The target is a DUF1832 domain-containing protein from Bacillaceae, possibly a single domain of it, and the binder is an antibody Fv. Every structure and outcome here reflects what a prediction model makes of the interface, and none is measured in a laboratory.

Target: MAGMKLSKNGFEILQRVMAELEMERPDVLRLAFAKGLTESELIQEREKEEMANIDIPVSVIAKGDDIVLIKHLLIDKVQTQINDEALDKLIISCIEQGLEIMNEELNQLTGADSYFFYLLEKHGIA

Starting design: VH: QVQLQESGPGLVKPSETLSLTCTVSGGSVNGALLSWIRQPPGKGLEWIGYIYGWFLRMYNPSLKSRVTISVDTAKNQFSLNLNSVTAADTAVYYCARLVVTYDSSSGTYSIEHVWGQGTPVTVSS VL: DIVMTQSPLSLPVTPGEPASMSCRSSQSLHYIDGYSLLDWYLQKPGQSPQLLIYLASNRASGVSDRFSGSGSGTNFTLKISRVEAEDVGVYYCMQIKGLRLTFGPGTKVDIK

A model of the two together, with the target as the first chain:
Amino acid sequence: MAGMKLSKNGFEILQRVMAELEMERPDVLRLAFAKGLTESELIQEREKEEMANIDIPVSVIAKGDDIVLIKHLLIDKVQTQINDEALDKLIISCIEQGLEIMNEELNQLTGADSYFFYLLEKHGIA
Amino acid sequence: QVQLQESGPGLVKPSETLSLTCTVSGGSVNGALLSWIRQPPGKGLEWIGYIYGWFLRMYNPSLKSRVTISVDTAKNQFSLNLNSVTAADTAVYYCARLVVTYDSSSGTYSIEHVWGQGTPVTVSS
Amino acid sequence: DIVMTQSPLSLPVTPGEPASMSCRSSQSLHYIDGYSLLDWYLQKPGQSPQLLIYLASNRASGVSDRFSGSGSGTNFTLKISRVEAEDVGVYYCMQIKGLRLTFGPGTKVDIK
Repeated sequence: MAGMKLSKNGFEILQRVMAELEMERPDVLRLAFAKGLTESELIQEREKEEMANIDIPVSVIAKGDDIVLIKHLLIDKVQTQINDEALDKLIISCIEQGLEIMNEELNQLTGADSYFFYLLEKHGIA
Repeated sequence: QVQLQESGPGLVKPSETLSLTCTVSGGSVNGALLSWIRQPPGKGLEWIGYIYGWFLRMYNPSLKSRVTISVDTAKNQFSLNLNSVTAADTAVYYCARLVVTYDSSSGTYSIEHVWGQGTPVTVSS
Repeated sequence: DIVMTQSPLSLPVTPGEPASMSCRSSQSLHYIDGYSLLDWYLQKPGQSPQLLIYLASNRASGVSDRFSGSGSGTNFTLKISRVEAEDVGVYYCMQIKGLRLTFGPGTKVDIK
């Protein structure tokens, strides 16, 4: 399966998050996907925008049996069946929206804050 | 009250895989930081790694190439696999569950961090 | 990674007397609203660690008020106002600011 393309803006946020949290790219992408899936009210295919020169394989988000789980979570979110082409587009849309959410959260934190502890507090009981 | 119990073999041969399971009762594996920690004989605590949801996993860099932590939500369990063990992996292994709570009425954070009783593992031929 | 150190590594105590031990971090553990992201644990002989103090100064549920934690930034102190025999064990600090958790080496408390 061909990789998914990240927008130029999403890639810039991805690089910021990797640097500030000292996280590897796959870990940031998984966290961004989860935030987009759980915190966005609506997941939609994205409009045309400038794209970064980076391909993200779907296996970063889900491998094997996990892809079935991810597909069902997305169907529940969008309330309709999803073919394979739409699946990739919705996954990347979740990632993009999640990165935007994380970027705003990081903008609100000061140098004395811990994004790790913030995540535990904000999502720890869900 | 939340309780954690480790289970698995106490003796593992060198080069094999150590597999341990932690069973959580009185609380859920969901929404919690689920950790494995070990303690070699007569030594201090060494964090192995944790999993938080399906999307965040962090491992001790010295162990990262050999470690996998996974969660089985249906059984309310989480597990540790440590590949290619040596005598240096002999330790007591603990599972732990950490939850952060914010009480908006008092404006305060609290932490609940519960550990299992620990399970000794010896790596020997 | 955030390196945690503790002193003393061995602390002989007399029942009824106060005791004190310290923990230092290689980076500030400050968090918003004056919190410090530092926990204290006691591992009694033959037992697993149990949480004593969370966020530098808050006693965990069921912990005696003989235990108190203080400090901020990079320096933290755990005090026992009156040592009892059941306080014997190894006291660890742990930071929860960084994504990779780290423990101090422990302070071993023994009765003289």

Numbering runs sequentially along each chain. H: and L: mark the binder's heavy and light chains, and unprefixed residues belong to the target. The starting design sits against the target's last helix, where loops from both chains surround Phe116, Phe117 and Leu120. CDR-H2 also reaches the helix bearing Leu31 and Ala34, while CDR-L3 meets Leu21 through Met23. Each step is compared with the parent, the best design so far.

Problem 1. In CDR-L3, L:Arg100 forms a salt bridge with Glu22. What is your call on L:p.Arg100Ile: keep, cut or indifferent?

Solution. Cut; predicted binding worsens sharply, and no reliable pose emerges. Isoleucine cannot pair with a carboxylate, so the lost charge may matter, though its branched shape could also disturb the loop.

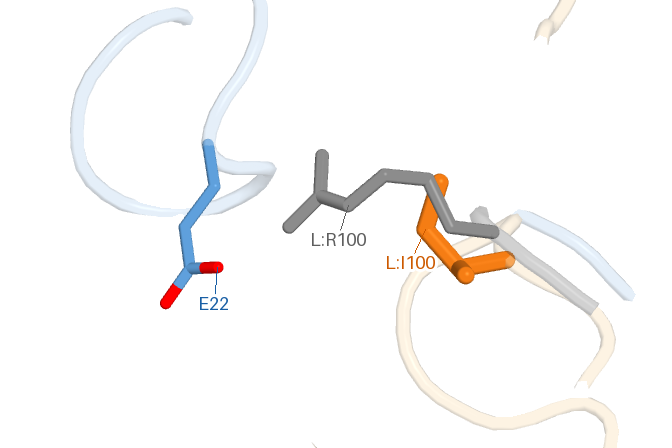
L:p.Arg100Ile is overlaid on the parent's pose near Glu22, with the old side chain gray, the new one orange and target residues blue. Dashes in these pictures mark polar contacts in a single prediction; the text counts only contacts that most of the models share.

Problem 2. H:Tyr52 in CDR-H2 rests on Leu120 and His123 and hydrogen-bonds to the backbone of Leu119 and His123. L:Gly98 grazes Phe116. Are H:p.Tyr52Leu and L:p.Gly98Lys tolerated together?

Solution. Yes, with predicted affinity about unchanged, so the parent stays. H:Leu52 retains only Leu120, while L:Lys98 takes over the Glu22 salt bridge from L:Arg100. Gains and losses may cancel.

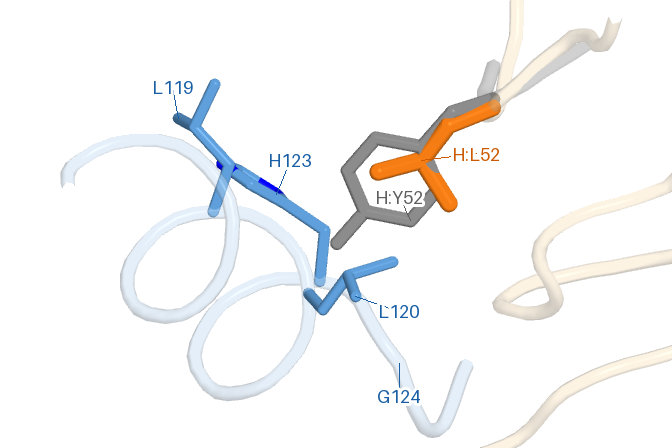
H:p.Tyr52Leu is shown with Leu119, Leu120, His123 and Gly124.

Problem 3. In CDR-H1, H:Asn30 brushes Ala126 and H:Leu33 lies against Phe116 and Leu120. Could H:p.Asn30Asp with H:p.Leu33Ile cost the binder some grip?

Solution. Yes, the predicted grip loosens, and both are dropped. H:Ile33 keeps both partners, H:Asp30 has no stable contact, and H:Tyr52 loses its bond to Leu119. Either the added charge or the altered branching could be responsible.

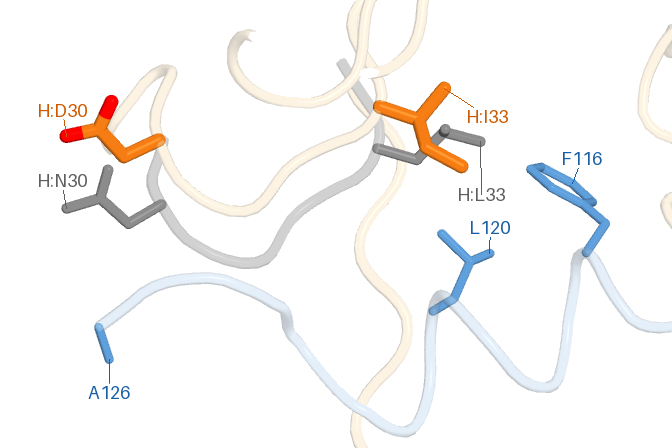
H:p.Leu33Ile and H:p.Asn30Asp are shown with Phe116, Leu120 and Ala126.

Problem 4. H:Leu33 covers Phe116 and Leu120, and L:Leu37 in CDR-L1 contacts Phe117. Does H:p.Leu33Ile with L:p.Leu37Ser improve complementarity?

Solution. No, predicted binding is far worse, with no dependable placement. H:Ile33 still allowed a pose in step 3, which casts suspicion on small, polar serine beside Phe117, although neither mutation is tested alone.

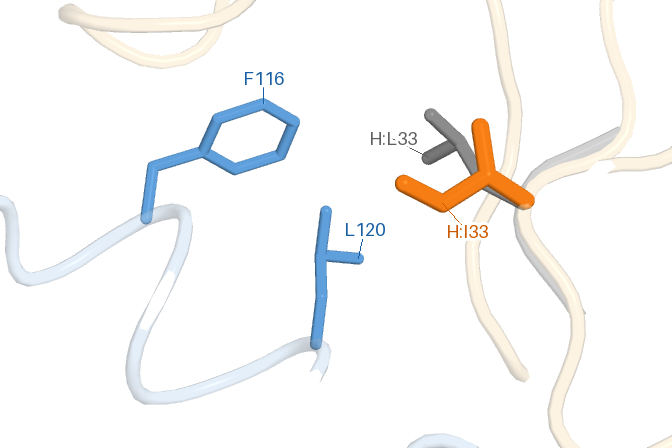
H:p.Leu33Ile is overlaid on the parent's pose beside Phe116 and Leu120.

Problem 5. H:Ile111 in CDR-H3 makes only glancing contact with Phe117. Keep, cut or indifferent on H:p.Ile111Ala?

Solution. Cut; modelled binding falls steeply and the pose becomes uncertain. So slight a contact does not explain this. The isoleucine may support the loop's shape from within.

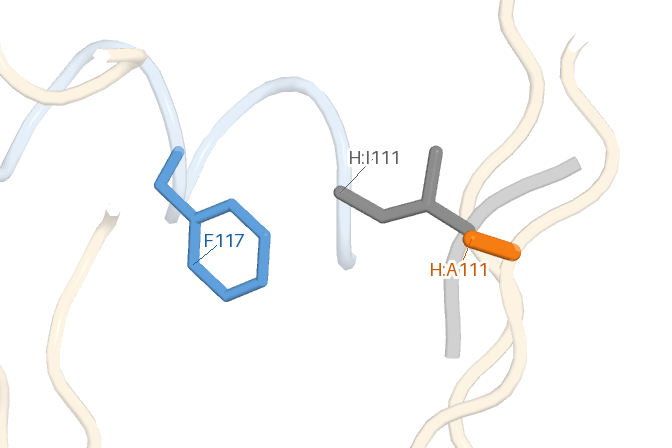
H:p.Ile111Ala is shown near Phe117.

Problem 6. H:Tyr50 in CDR-H2 leans on Phe116, and L:Leu37 on Phe117. Are H:p.Tyr50Ile and L:p.Leu37Tyr tolerated without loss of affinity?

Solution. No, much predicted affinity is lost, along with any convincing pose. Removing a ring beside one phenylalanine could leave a gap, and adding one beside the other could crowd it.

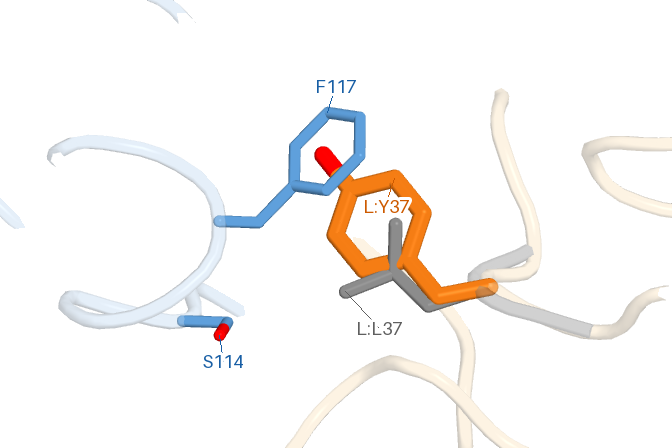
L:p.Leu37Tyr is overlaid on the parent's pose near Ser114 and Phe117.

Problem 7. H:Tyr50 meets Phe116, while H:Leu98 in CDR-H3 just reaches Leu120. Could H:p.Tyr50Thr with H:p.Leu98Ile weaken the grip?

Solution. Yes, the computed grip loosens greatly, and the Fv finds no settled position. Both replacements of H:Tyr50 remove an aromatic face from Phe116, a plausible shared cause, but each comes with another mutation.

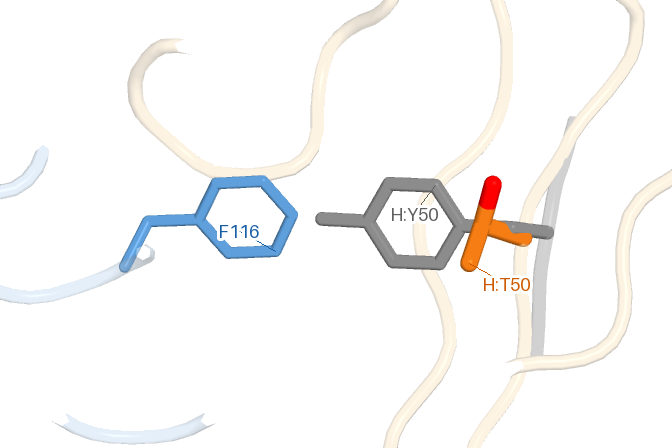
H:p.Tyr50Thr is overlaid on the parent's pose beside Phe116.

Problem 8. L:Tyr31 in CDR-L1 touches Ser114 and Phe117, and L:Gly98 skims Phe116. Does L:p.Tyr31Met with L:p.Gly98Met improve complementarity?

Solution. No, predicted binding is essentially unchanged, and neither is retained. L:Met31 lies against Asp113 and Phe117, and L:Met98 against Glu22. Flexible methionine seems an adequate substitute for the ring here.

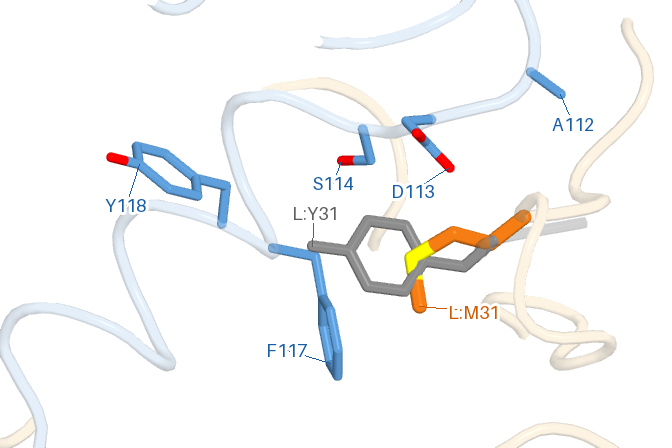
L:p.Tyr31Met is shown with Asp113, Ser114 and Phe117.

Problem 9. Neither H:Thr101 in CDR-H3 nor L:Ile32 in CDR-L1 touches the target consistently. Keep, cut or indifferent on H:p.Thr101Arg with L:p.Ile32Lys?

Solution. Keep; predicted binding improves, and this becomes the parent. L:Lys32 hydrogen-bonds to Asp113 through its own backbone, and H:Arg101 brushes Ile125. Nearby, H:Val99 gains Ile125 and H:Tyr109 bonds to Glu121. Positive charge may suit this acidic neighborhood, although neither new residue forms a salt bridge and the credit cannot be divided.

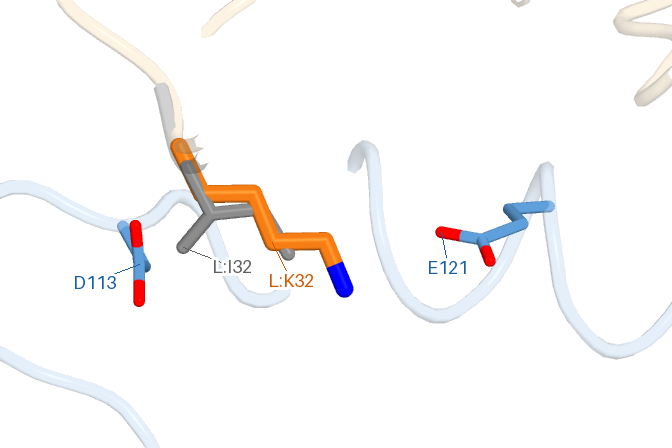
L:p.Ile32Lys is shown with Asp113 and Glu121.

Problem 10. H:Leu33 sits on Phe116 and Leu120, and H:Val100 in CDR-H3 on Phe117, Leu120 and Glu121. Are H:p.Leu33Tyr and H:p.Val100Lys tolerated?

Solution. No, predicted affinity drops heavily and no trustworthy pose remains. Both enlarge side chains in the hydrophobic center, where room is probably scarce. Lysine may also bury a charge, despite the nearby Glu121.

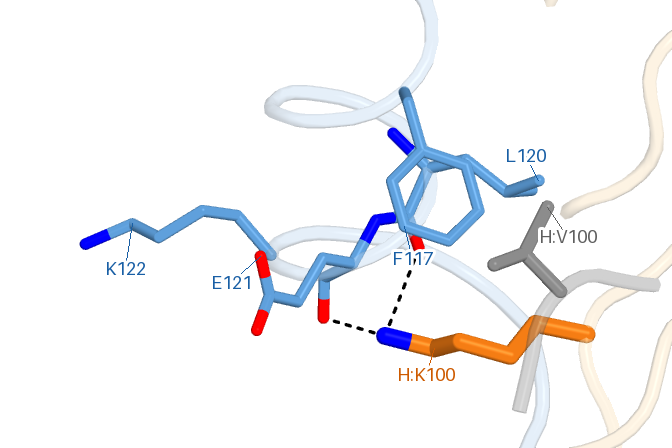
H:p.Val100Lys is shown with Phe117, Leu120, Glu121 and Lys122.

Problem 11. L:Tyr31 now contacts Asp113, Ser114 and Phe117 and hydrogen-bonds to Glu121. Could L:p.Tyr31His cost some grip?

Solution. No, the predicted grip tightens, and this single mutation is carried forward. L:His31 keeps the three packing partners and trades the Glu121 bond for one to the backbone of Ser114, while L:Lys32 settles against Asp113. The smaller polar ring appears to fit the start of this helix better.

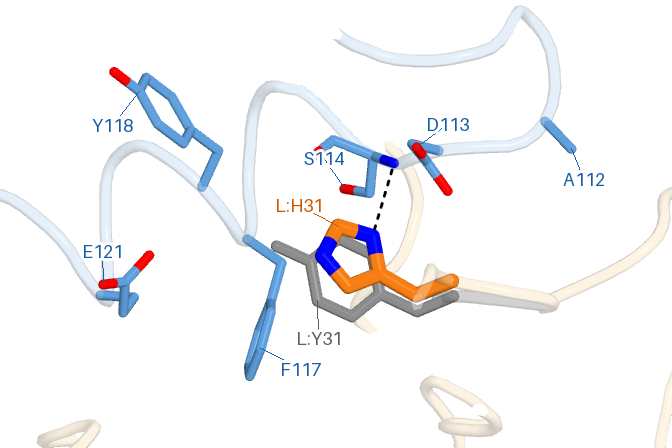
L:p.Tyr31His is shown with Asp113, Ser114, Phe117 and Glu121.

Problem 12. H:Val100 nestles against Phe117, Leu120 and Glu121, and L:Leu37 flanks Phe117. Does H:p.Val100Met with L:p.Leu37Phe improve complementarity?

Solution. No, predicted binding worsens greatly, so both are discarded. H:Met100 keeps the same partners and L:Phe37 adds Asp113 and Ser114, but L:His31 loses its hold on those two. The added bulk may displace the histidine, and even a new salt bridge from L:Lys32 to Asp113 does not compensate.

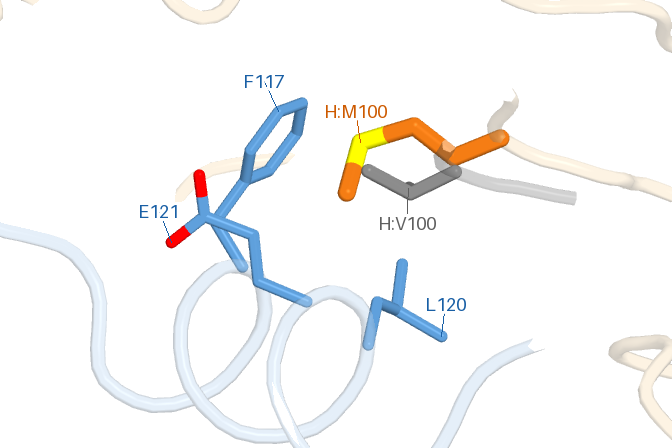
H:p.Val100Met is shown with Phe117, Leu120 and Glu121.

Problem 13. H:Tyr52 rests on Leu120 and His123, bonding to their backbone and that of Gly124. L:Leu99 in CDR-L3 touches Leu21, Met23 and Phe116. Keep, cut or indifferent on H:p.Tyr52Phe with L:p.Leu99Trp?

Solution. Keep; predicted binding improves greatly, giving a new parent. L:Trp99 retains leucine's partners, adds Tyr115 and Leu119, and hydrogen-bonds to the backbone of Leu21. H:Phe52 gives up its hydrogen bonds but spans Leu119, Leu120, His123 and Gly124, while H:Trp54 shifts onto Leu69 and Ile70. Fuller hydrophobic packing is the likely reason, with each mutation's share unknown.

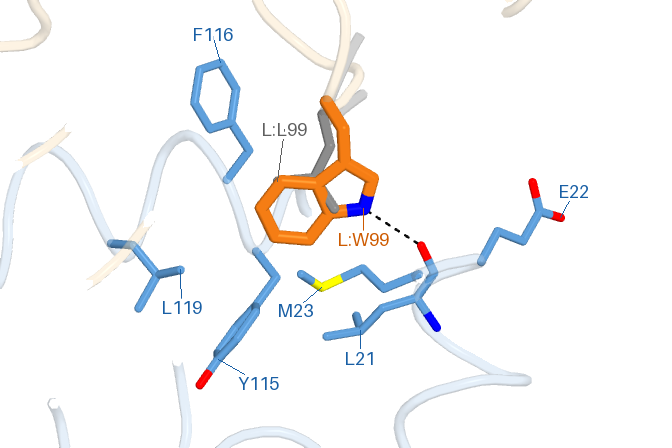
L:p.Leu99Trp is shown with Leu21, Met23, Tyr115, Phe116 and Leu119.

Problem 14. H:Asn30 grazes Ile125. L:His31 contacts Asp113, Ser114 and Phe117 and bonds to the Ser114 backbone. Are H:p.Asn30Tyr and L:p.His31Gln tolerated?

Solution. Yes, expected affinity holds about level, and the parent stands. H:Tyr30 remains peripheral. L:Gln31 packs only against Asp113 but preserves the hydrogen bond, suggesting that this bond matters more than the ring.

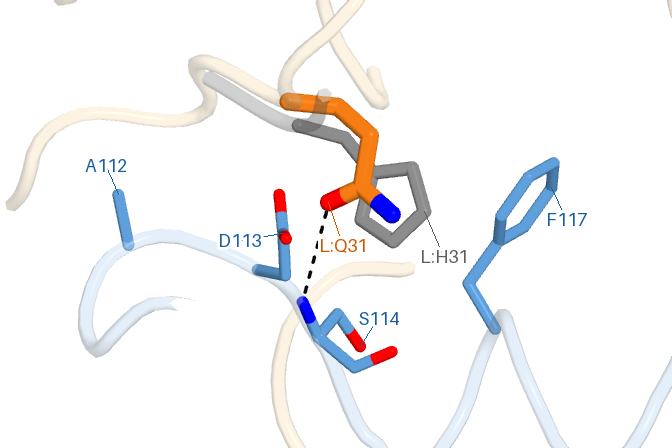
L:p.His31Gln is shown with Asp113, Ser114 and Phe117.

Problem 15. H:Leu56 in CDR-H2 lies among Leu31, Phe116 and Leu119, while H:Arg101 skims Ile125 and Ala126. Could H:p.Leu56Ala with H:p.Arg101Ser cost some grip?

Solution. Yes, the modelled grip loosens, and the pair is dropped. Neither shorter residue keeps a lasting contact. Alanine probably leaves a hydrophobic gap between two target helices, though losing arginine may contribute.

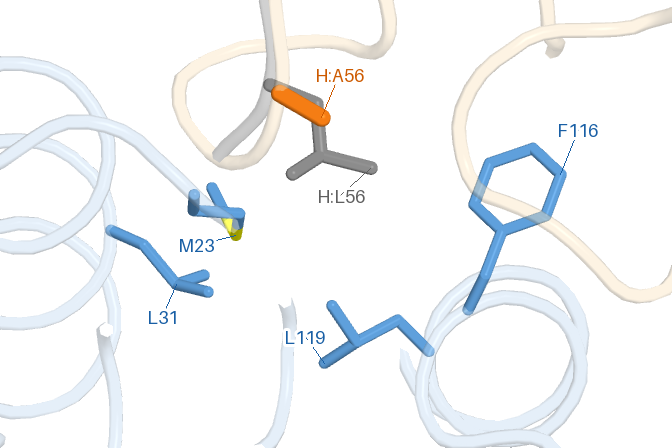
H:p.Leu56Ala is shown with Met23, Leu31, Phe116 and Leu119.

Problem 16. H:Phe52 covers Leu119, Leu120, His123 and Gly124, and L:Ile96 in CDR-L3 abuts Phe117. Does H:p.Phe52Ile with L:p.Ile96Asp improve complementarity?

Solution. No, predicted binding is much worse, with no credible pose. Leucine at H:52 was accommodated in step 2, so a buried carboxylate against Phe117 is the stronger suspect, though isoleucine may also fit poorly.

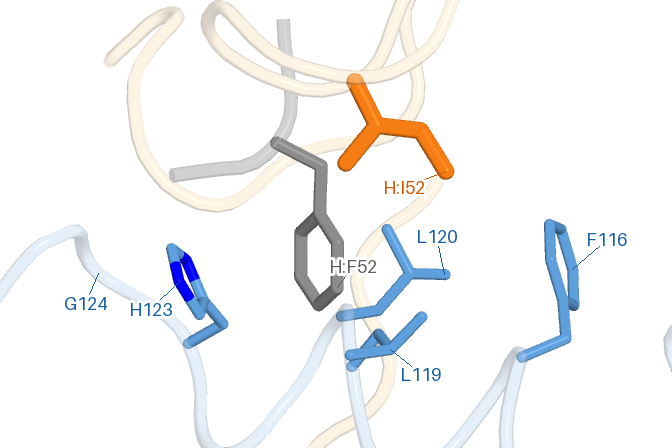
H:p.Phe52Ile is shown with Leu119, Leu120, His123 and Gly124.

Problem 17. H:Phe55 in CDR-H2 contacts Leu31, Ala34, Lys35, Thr38 and His123, and H:Tyr102 in CDR-H3 leans on Glu121. Keep, cut or indifferent on H:p.Phe55Gln with H:p.Tyr102Gly?

Solution. Cut; predicted binding worsens. H:Gln55 holds only Leu31 and His123, H:Gly102 scarcely reaches Glu121, and H:Trp54 loses Ile70. Removing two broad rings probably thins the packing at the interface's edge.

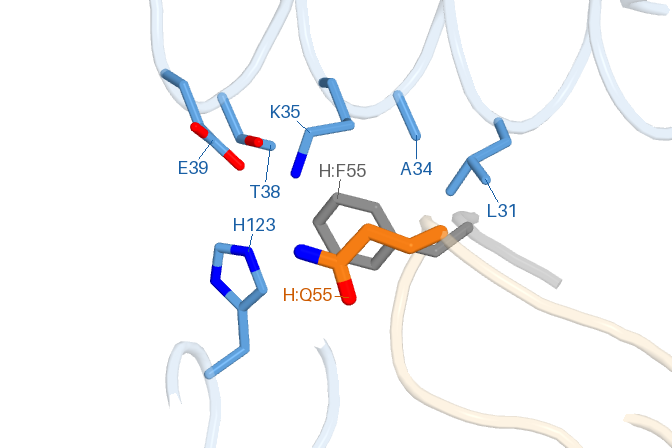
H:p.Phe55Gln is shown with Leu31, Ala34, Lys35, Thr38 and His123.

The best design overall comes from step 13 and carries H:p.Tyr52Phe, H:p.Thr101Arg, L:p.Tyr31His, L:p.Ile32Lys and L:p.Leu99Trp. Its predicted binding is far better than the starting design's, and its interface is modelled with confidence.

Final design: VH: QVQLQESGPGLVKPSETLSLTCTVSGGSVNGALLSWIRQPPGKGLEWIGYIFGWFLRMYNPSLKSRVTISVDTAKNQFSLNLNSVTAADTAVYYCARLVVRYDSSSGTYSIEHVWGQGTPVTVSS VL: DIVMTQSPLSLPVTPGEPASMSCRSSQSLHHKDGYSLLDWYLQKPGQSPQLLIYLASNRASGVSDRFSGSGSGTNFTLKISRVEAEDVGVYYCMQIKGWRLTFGPGTKVDIK

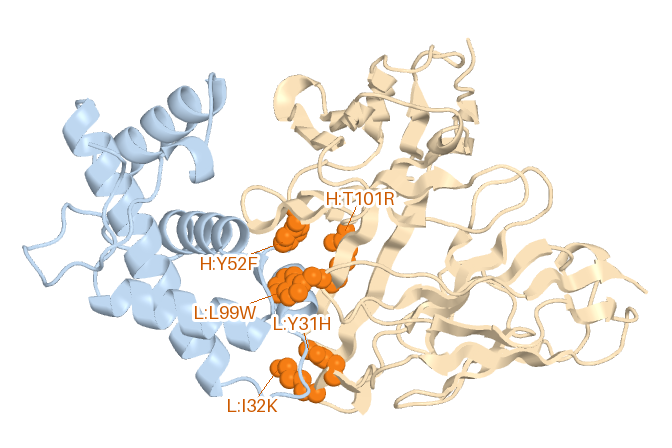
The final complex is shown with the target pale blue, the binder pale orange and the side chains that differ from the start as orange spheres.

The predictions favor a close hydrophobic fit around Phe116, Phe117 and Leu120. That means an aromatic at H:Tyr50 and aliphatic side chains of the original size and shape at H:Leu33, H:Val100, L:Leu37 and L:Ile96. Larger rings suit the flanks, with L:Trp99 between Leu21 and Tyr115, H:Phe52 at the end of the last helix, and H:Phe55 beside H:Leu56 over Leu31. Near Asp113 and Ser114, they favor a compact hydrogen-bonding residue at L:31, with lysine next to it.

They disfavor charge or extra bulk in the center and the trimming of well-packed side chains, although most of that evidence comes from paired mutations. They also favor leaving H:Ile111 and L:Arg100 in place. The first hardly touches the target and the second's salt bridge is absent from the final model, yet replacing either alone in the starting design sharply weakens predicted binding.